Interviewer: The target is the nucleoside diphosphate kinase regulator, from Bacteria. Its sequence: MTNRTIHITAPDMERLRTLIADLGGGPRGGGGGGSGDDRDRPYLAVLTTELARAVVVGQDEIPPDVVTMNSRVRLRDGRRTWIMTLVFPENADPEEGCISVLAPLGAAILGCRVGQSVRFRVPGGEERSCDILNILYQPEAAGDLHL
The starting binder, a minibinder of 82 residues: MNKSVEEIEKEAYEKYGRLKKVLKKSEDEKIWEKANYFFLSFGNSMYLIKIISKSDEETKKKFFKIFDKLSKLIEKFIEKNQ

Predicted complex (target, then binder):
């Protein structure tokens, strides 16, 4: 609901910026990319905007209650709880609950803390909300720094 | 085999609608959870199709490969549960 500062590790930020650059194109499409596709922009624009405001921290300095890339997180949308793992797109695997950071939920949850609520919009325009209940696994807290 | 971007987009919206029905009718928690994962993953990929189609050839190849894999998994899931 309110403006909040998100925290992202330096390695995650670098990889996420590369991902966004690949999708937006550089000089090959740099100035004109996305200008005509307003309905497609909100999902990528959410991630881009959040990254522009993020505080970058070292992997050893990220709080353990912050959702980082490859974190396994328990969520609630008011009806049910479920568990997801936040992943880069090449590792998306819905059968294993691995949700891409490019998904609106993924973009909305990255860098947020346990106890926060996030809002995101699904195709068709419906807005959904999720509460972050707890983090079951954060690579940084577990010492898994090569993910 | 090779499909136009328009054909890919049309098929994706059709699959999305079928997924939404599975999610809406699911009372089994395991089926609901899996439908929810597919719904969240696939729905977002649909909006990226246009963006990806305007990207350079290497980016297009990479992301449409991911999308094709996801689309096949979703079709299998829908057929089993619809």
């Amino acid at each position: 609901m309110t403006n909040r500062t998100i925290h992202i590790t330096a390695p995650d930020m670098e990889r996420l910026r590369t991902l966004i650059a690949d999708l937006g194109g550089g000089p090959r499409g740099g100035g004109g990319g996305g200008s005509g596709d307003d309905r497609d922009r909100p999902y990528l624009a959410v991630l881009t905007t959040e990254l522009a405001r993020a505080v970058v921290v070292g992997q050893d300095e990220i709080p353990p209650d912050v959702v980082t890339m490859n974190s396994r997180v328990r969520l609630r949308d008011g009806r049910r709880t479920w568990i997801m793992t936040l992943v880069f797109p090449e590792n998306a695997d819905p059968e294993e609950g691995c949700i891409s950071v490019l998904a609106p939920l993924g973009a909305a949850i990255l860098g947020c803390r346990v106890g926060q609520s996030v809002r995101f919009r699904v195709p068709g325009g419906e807005e959904r909300s999720c509460d972050i209940l707890n983090i079951l696994y954060q690579p940084e807290a577990a010492g898994d720094l090569h993910l | 085999m090779n499909k136009s971007v328009e054909e890919i987009e049309k098929e994706a919206y059709e699959k999305y609608g079928r997924l939404k029905k599975v999610l809406k009718k699911s009372e089994d928690e395991k089926i609901w959870e899996k439908a929810n994962y597919f719904f969240l993953s696939f729905g977002n990929s649909m909006y990226l199709i246009k963006i990806i189609s305007k990207s350079d050839e290497e980016t297009k190849k990479k992301f449409f490969k991911i999308f094709d894999k996801l689309s096949k998994l979703i079709e299998k899931f829908i057929e089993k549960n619809q």
Every structure and every binding effect we discuss is computed; none is measured. The first round pairs D28E with L48P. Is that a gain-of-affinity change?

Designer: D28 sits in a loop with no steady target contact, and L48, on helix 2, lies against the target's L102. No, predicted affinity is about unchanged, so the template stays. The modelled pose shifts: P48 now leans on the target's Y43, and E28 lightly meets R80. The binder's N44 gains a hydrogen bond to the backbone of A103, while Y16 loses one to the backbone of P123. Gains and losses may simply offset each other.

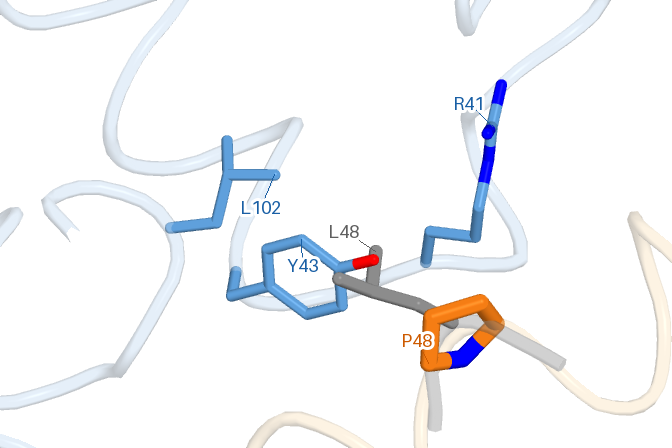
L48P beside the target's R41, Y43 and L102, with the old side chain gray, the new one orange and the target's residues blue. Only one of the repeated predictions is pictured each time, with dashes for its possible hydrogen bonds; the text goes by what most predictions agree on, which may be fewer bonds.

Interviewer: Now imagine a binder that differs from the template only by I51V and T59L. How does its affinity compare?

Designer: I51, on helix 2, rests on the target's L23, and T59, on helix 3, sits against D22. Predicted affinity is comparable, and the template stays. V51 keeps only light contact with L23, R41 and Y43, and L59 finds nothing steady. V is a slightly smaller nonpolar residue than I, so a small effect there is plausible.

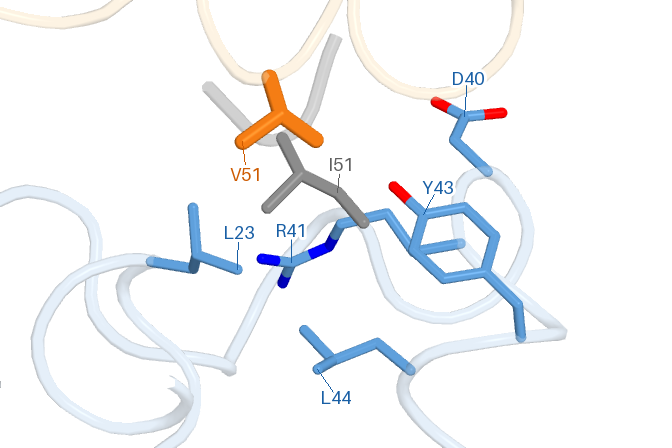
I51V among the target's L23, D40, R41, Y43 and L44.

Interviewer: Next, Y37W with S41R. Is this variant stronger or weaker than the template?

Designer: Both residues are on helix 2. Y37 nestles among the target's W82, I83, P94, G97 and I99 and hydrogen-bonds to the backbone of I83; S41 touches P94. The variant is predicted weaker, and the template stays. Its modelled pose isn't reliable, so there are no new contacts to read. Both new side chains are larger, and crowding is a reasonable guess, but the round can't say which mutation matters.

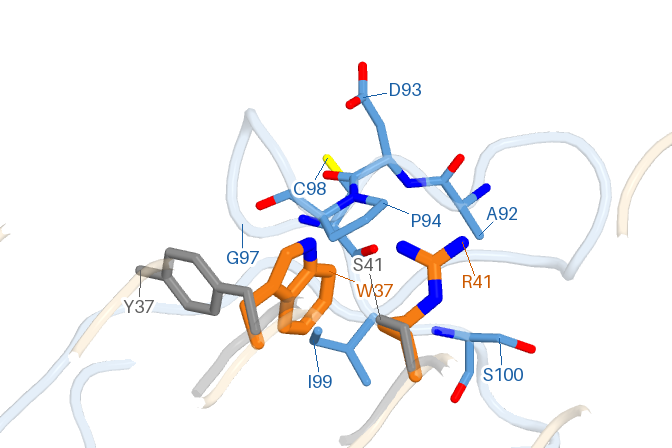
Y37W and S41R, laid onto the earlier design's pose, near the target's P94, G97 and I99.

Interviewer: W32D and F39K come together. Favourable or unfavourable for binding?

Designer: On helix 2, W32 covers the target's R80 and W82, while F39 meets V122. The pair is unfavourable by a wide margin in the predictions, so neither mutation is kept. No trustworthy pose emerges. Two aromatic side chains become charged ones, which probably costs nonpolar contact with the target.

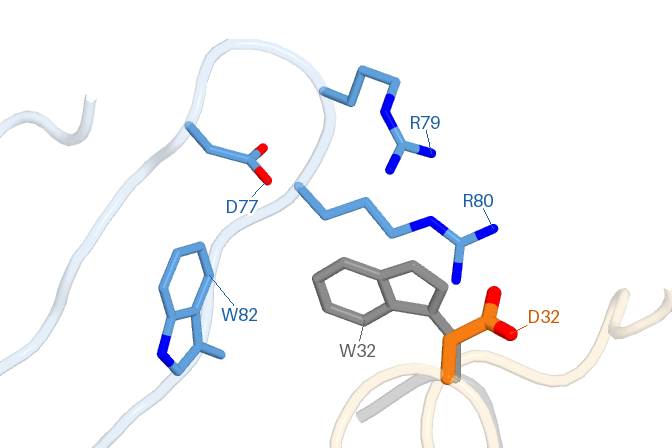
W32D, laid onto the earlier design's pose, near the target's D77, R79, R80 and W82.

Interviewer: If Y16L and N36F are adopted, are they worth keeping?

Designer: Y16, on helix 1, rests on the target's P123 and hydrogen-bonds to its backbone. N36, on helix 2, hydrogen-bonds to R128. Not especially: predicted binding barely changes, and the template stands. L16 still covers P123, and F36 gives up the R128 bond but lies against W82 and F120. New nonpolar contact may be making up for lost hydrogen bonds.

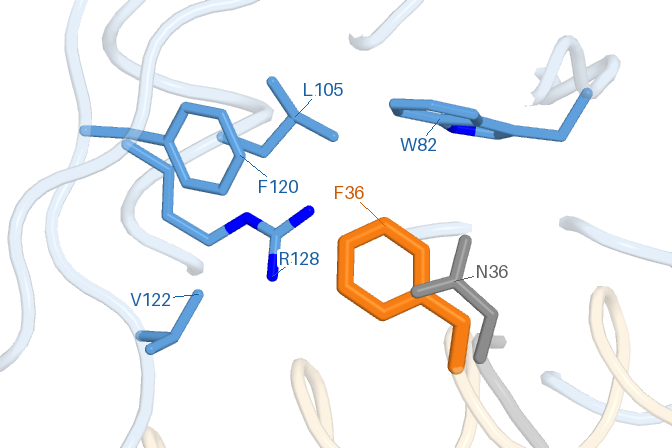
N36F among the target's W82, L105, F120, V122 and R128.

Interviewer: A single mutation this round, Y47G. Is it a gain-of-affinity substitution?

Designer: Y47, on helix 2, touches the target's Y43 and P123. Yes, predicted affinity improves, and G47 joins the template. G47 itself only grazes Y43. Elsewhere, N44 gains a hydrogen bond to the backbone of A103, and I51 reaches R41. Removing a bulky ring may let these neighbours settle, though the contacts don't prove it.

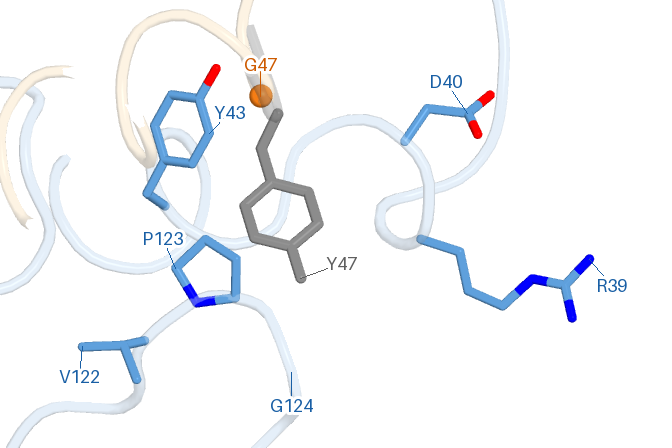
Y47G near the target's D40, Y43, V122 and P123.

Interviewer: From that new template, imagine one that differs only by G43H and L70Y. How does its affinity compare?

Designer: G43, on helix 2, lies close to the target's P123, and L70, on helix 3, is at the edge of P94. Predicted affinity is lower, so the template stays. Y70 does make fuller contact with P94, and F63 reaches P89. But H43 holds nothing steadily, N44 loses L102 and its bond to the backbone of A103, and M46 leaves P123. A bulkier residue at 43 may disturb its neighbours, though the two mutations aren't separated.

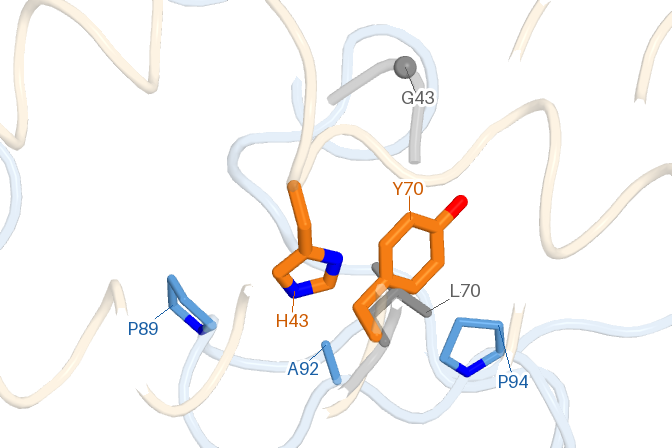
G43H and L70Y, with the old binder laid onto the new pose, near the target's P89, A92 and P94.

Interviewer: E29K goes in alone. Is it stronger or weaker than the template?

Designer: E29, at the start of helix 2, comes just within reach of the target's R80. The variant is predicted much weaker, and E29 stays. K29 does hydrogen-bond to the backbone of T81, but that evidently isn't enough. The likely trouble is charge: a positive side chain now sits near positive R80. L73 also loses its contact with E95.

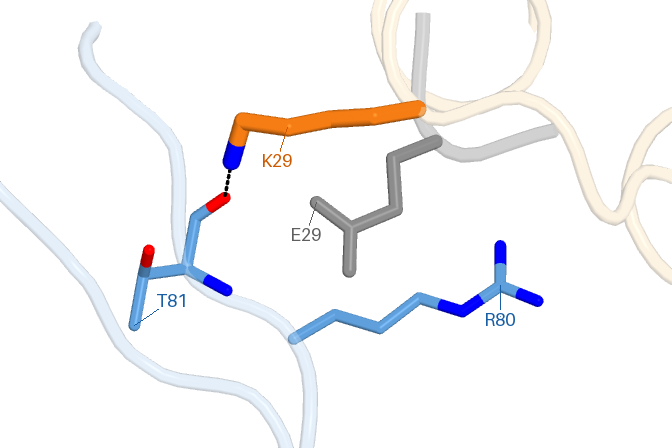
E29K beside the target's R80 and T81.

Interviewer: Y16H with E33I: favourable or unfavourable?

Designer: Y16 rests on the target's P123, and E33, on helix 2, lies against W82. The pair is strongly unfavourable in the predictions, and the template is unchanged. With no dependable pose for the variant, its contacts are unknown. H is smaller and more polar than Y, which may suit P123 less well, but E33I could equally be responsible.

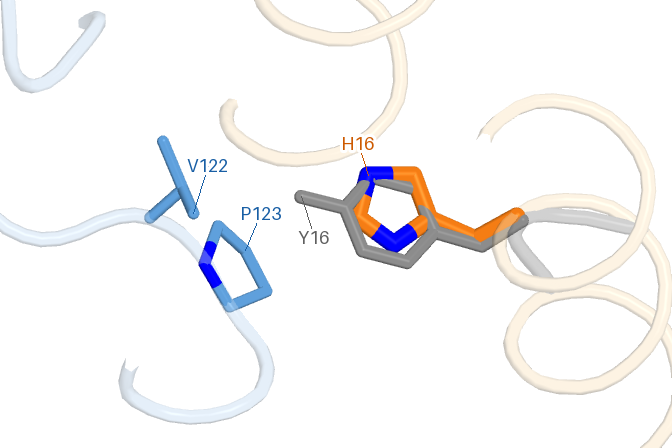
Y16H, laid onto the earlier design's pose, near the target's V122 and P123.

Interviewer: And Y16Q with L23F, would they be worth keeping?

Designer: Y16 is again the residue on P123, while L23, also on helix 1, brushes the target's R128. No, predicted binding declines sharply, and both are dropped. Again the model gives no pose to rely on. Q is polar and has no ring to lay on P123. L16 came out about even earlier, which hints that position 16 wants a nonpolar surface, but every test there had a partner mutation.

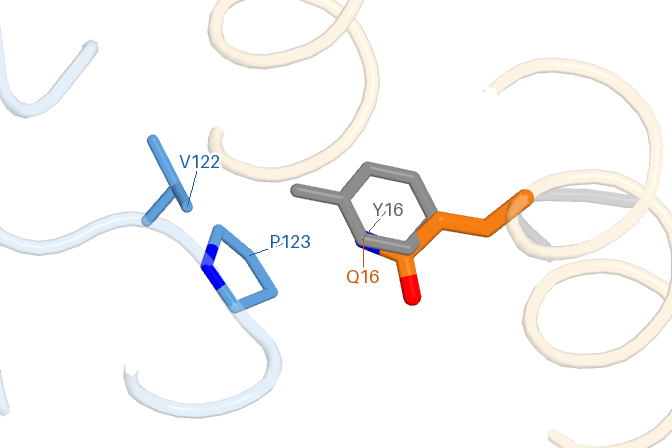
Y16Q, laid onto the earlier design's pose, near the target's V122 and P123.

Interviewer: Is I8L, on its own, a gain-of-affinity substitution?

Designer: I8 is on helix 1 and has no steady contact with the target. No, predicted affinity is unchanged, and the template keeps I8. L8 doesn't touch the target either. Swapping similar nonpolar residues away from the interface would be expected to do little.

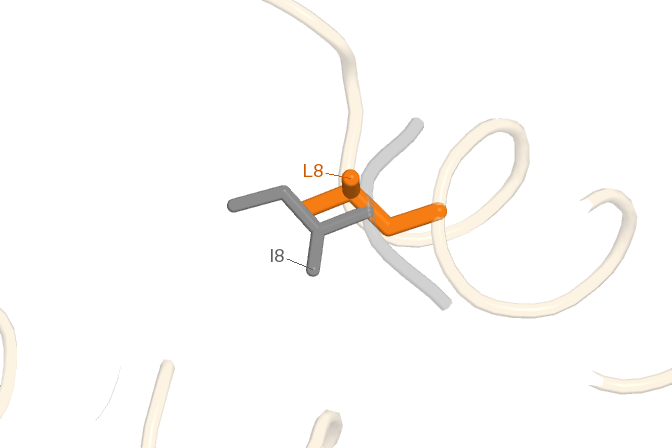
I8L, with no target residue close enough to be drawn.

Interviewer: Imagine the template with only E33D and L73G changed. How does its affinity compare?

Designer: E33 lies against the target's W82, and L73, on helix 3, against E95. Predicted affinity is far lower, so the template stays. The shorter D33 only skims W82, and G73 has no side chain to reach E95. W32 also loses W82, and N44 loses its bond to the backbone of A103. Lost side-chain reach is a fair explanation, with the blame unassigned.

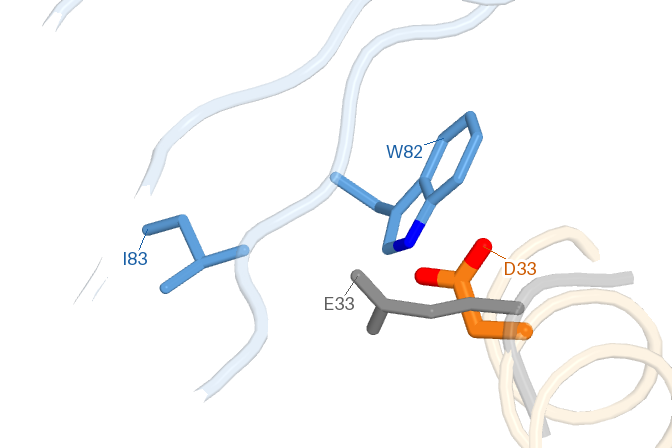
E33D near the target's W82 and I83.

Interviewer: E29D and L40Y together: stronger or weaker than the template?

Designer: E29 is just in range of R80, and L40, on helix 2, rests on the target's F120. The pair is predicted stronger, and both mutations enter the template. D29 forms a salt bridge with R80. Y40 spreads over W82, I99, L105, F120 and V122 and hydrogen-bonds to R128, though N36 gives up its own bond to R128. Y offers both an aromatic ring and a polar group here, which probably helps, but the round doesn't divide the credit.

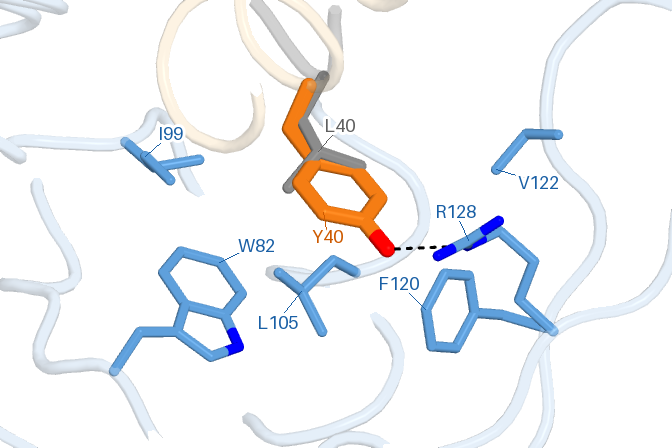
L40Y among the target's W82, I99, L105, F120, V122 and R128.

Interviewer: Now Y40L with N44E. Favourable or unfavourable?

Designer: Y40 has the broad contacts just described. N44, on helix 2, touches the target's L102 and A103 and hydrogen-bonds to Y43 and to the backbone of A103. The pair is highly unfavourable in the predictions, and Y40 and N44 remain. L40 keeps only L105. E44 trades its predecessor's hydrogen bonds for one to S100. Losing the ring and the R128 bond likely hurts, though N44E may contribute.

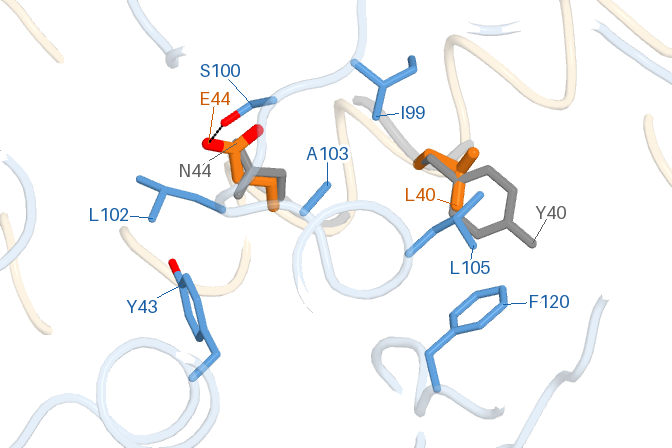
Y40L and N44E near the target's Y43, S100, L102, A103, L105 and F120.

Interviewer: If E27Q and F38P are adopted, are they worth keeping?

Designer: E27, in the loop before helix 2, hydrogen-bonds to R80 through its own backbone. F38, on helix 2, covers the target's P94 and E95. No, predicted binding drops heavily, and the template holds. The variant's pose can't be trusted. P tends to disrupt a helix, and F38P also removes an aromatic ring, so it is the likelier culprit, but not a proven one.

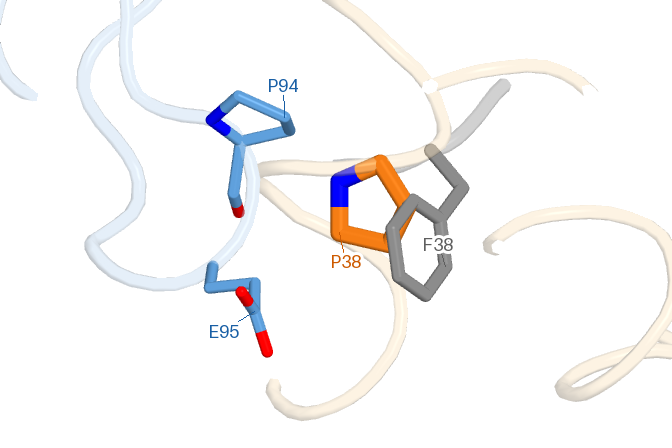
F38P, laid onto the earlier design's pose, near the target's P94 and E95.

Interviewer: Is F39D with S41L a gain-of-affinity change?

Designer: F39 lies on the target's V122 and R128, and S41 on P94. No, predicted affinity falls steeply, and neither is kept. The new contacts can't be read with any confidence. D39 could in principle attract R128, but it gives up the nonpolar ring over V122. F39K also sat in a losing pair, so neither charge looks promising here.

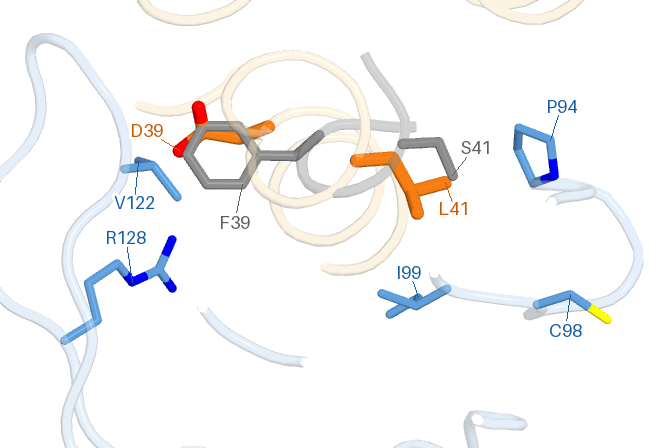
F39D and S41L near the target's P94, I99, V122 and R128.

Interviewer: Imagine the template with only E33D and S41K changed. How does it compare?

Designer: E33 now touches W82 and hydrogen-bonds to the backbone of the target's I83, while S41 still meets P94. Predicted affinity is much lower, so the template stays. The model doesn't settle on a pose. R, L and K at position 41 have all appeared in losing pairs, and all are bigger than S, so tight space is a plausible but unisolated cause.

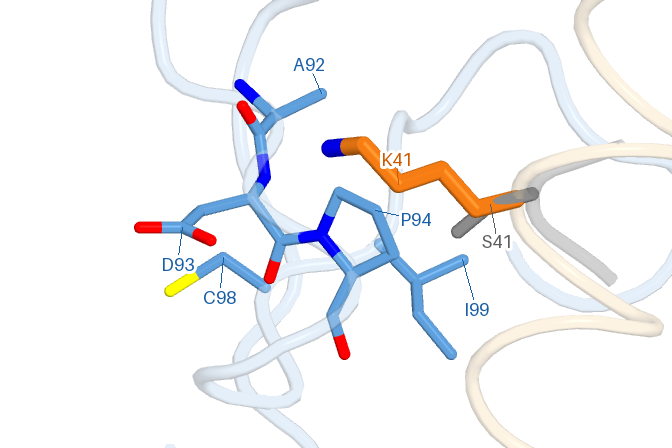
S41K, laid onto the earlier design's pose, near the target's A92, D93, P94 and I99.

Interviewer: S26A and S55K: stronger or weaker than the template?

Designer: Both are loop positions. S26 hydrogen-bonds to R80 through its backbone, and S55 has no steady target contact. The pair is predicted stronger, and both join the template. A26 keeps that backbone bond, so the lost hydroxyl isn't missed there. K55 hydrogen-bonds to the backbone of D22, and K54 forms a salt bridge with D40. Added positive charge near acidic residues may help, although E33 loses its bond to I83.

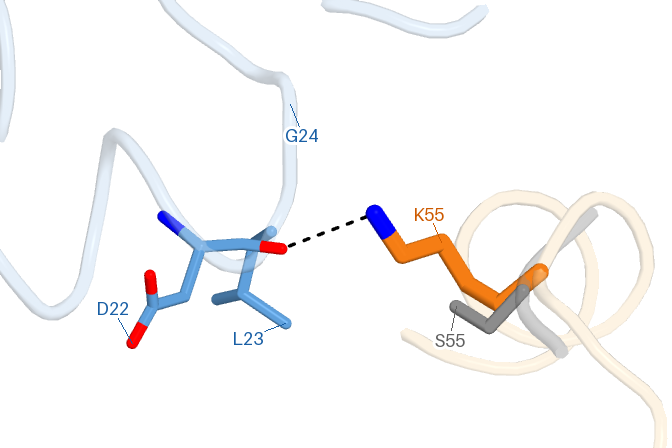
S55K near the target's D22, L23 and G24.

Interviewer: Y40L with N44E returns, on this newer template. Favourable or unfavourable now?

Designer: Y40 touches W82, L105 and F120 and hydrogen-bonds to R128; N44 bonds to Y43 and the backbone of A103 and rests on L102 and A103. The pair is again unfavourable in the predictions, and the template stays. L40 retains W82 and L105 but loses F120 and R128. E44 bonds to S100 instead. As before, the smaller, wholly nonpolar L probably gives up useful contact.

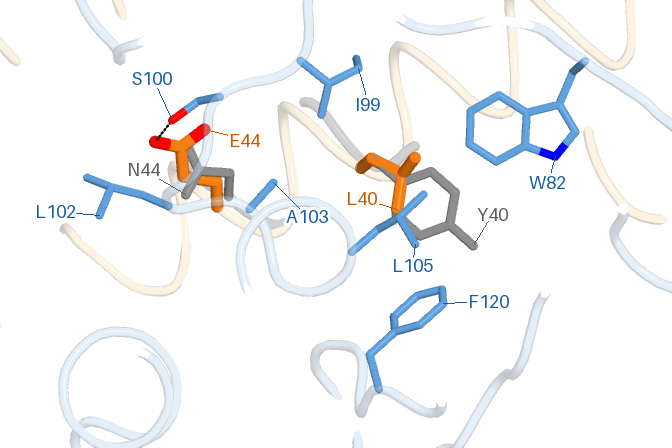
Y40L and N44E near the target's W82, S100, L102, A103, L105 and F120.

Interviewer: So which design finishes on top?

Designer: The template carrying S26A, E29D, L40Y, Y47G and S55K. It is predicted to bind far better than the starting design, with a confidently modelled interface. Its sequence: MNKSVEEIEKEAYEKYGRLKKVLKKAEDDKIWEKANYFFYSFGNSMGLIKIISKKDEETKKKFFKIFDKLSKLIEKFIEKNQ

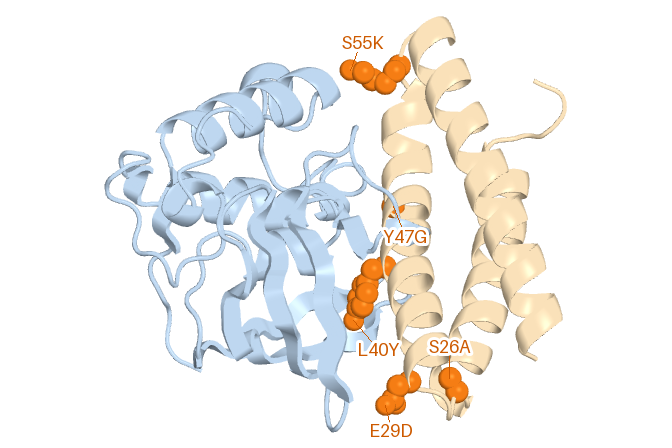
The whole final complex, target pale blue and binder pale orange, with the side chains that differ from the start as orange spheres.

Interviewer: What does this target want from a binder?

Designer: The predictions favor a helix 2 rich in aromatic side chains. W32, Y37, F38, F39 and Y40 cover a largely nonpolar surface that includes W82, I83, P94, F120 and V122. Y looks best at 40, where it also bonds to R128; L does worse there, though always alongside another mutation.

Around that core, position 29 wants an acid facing R80. K there is the clearest thing to avoid, since it was tested alone. G at 47 is the clearest gain, also tested alone. N44 is worth keeping for its bonds to Y43 and A103, and K54 and K55 suit the acidic stretch around D22 and D40.

Other lessons are more tentative, because mutations came in pairs: keep 16 nonpolar against P123, keep 41 small beside P94, leave E33 at full length, and avoid charge at 32 or 39 and P at 38. Position 8, away from the interface, tolerates a similar residue.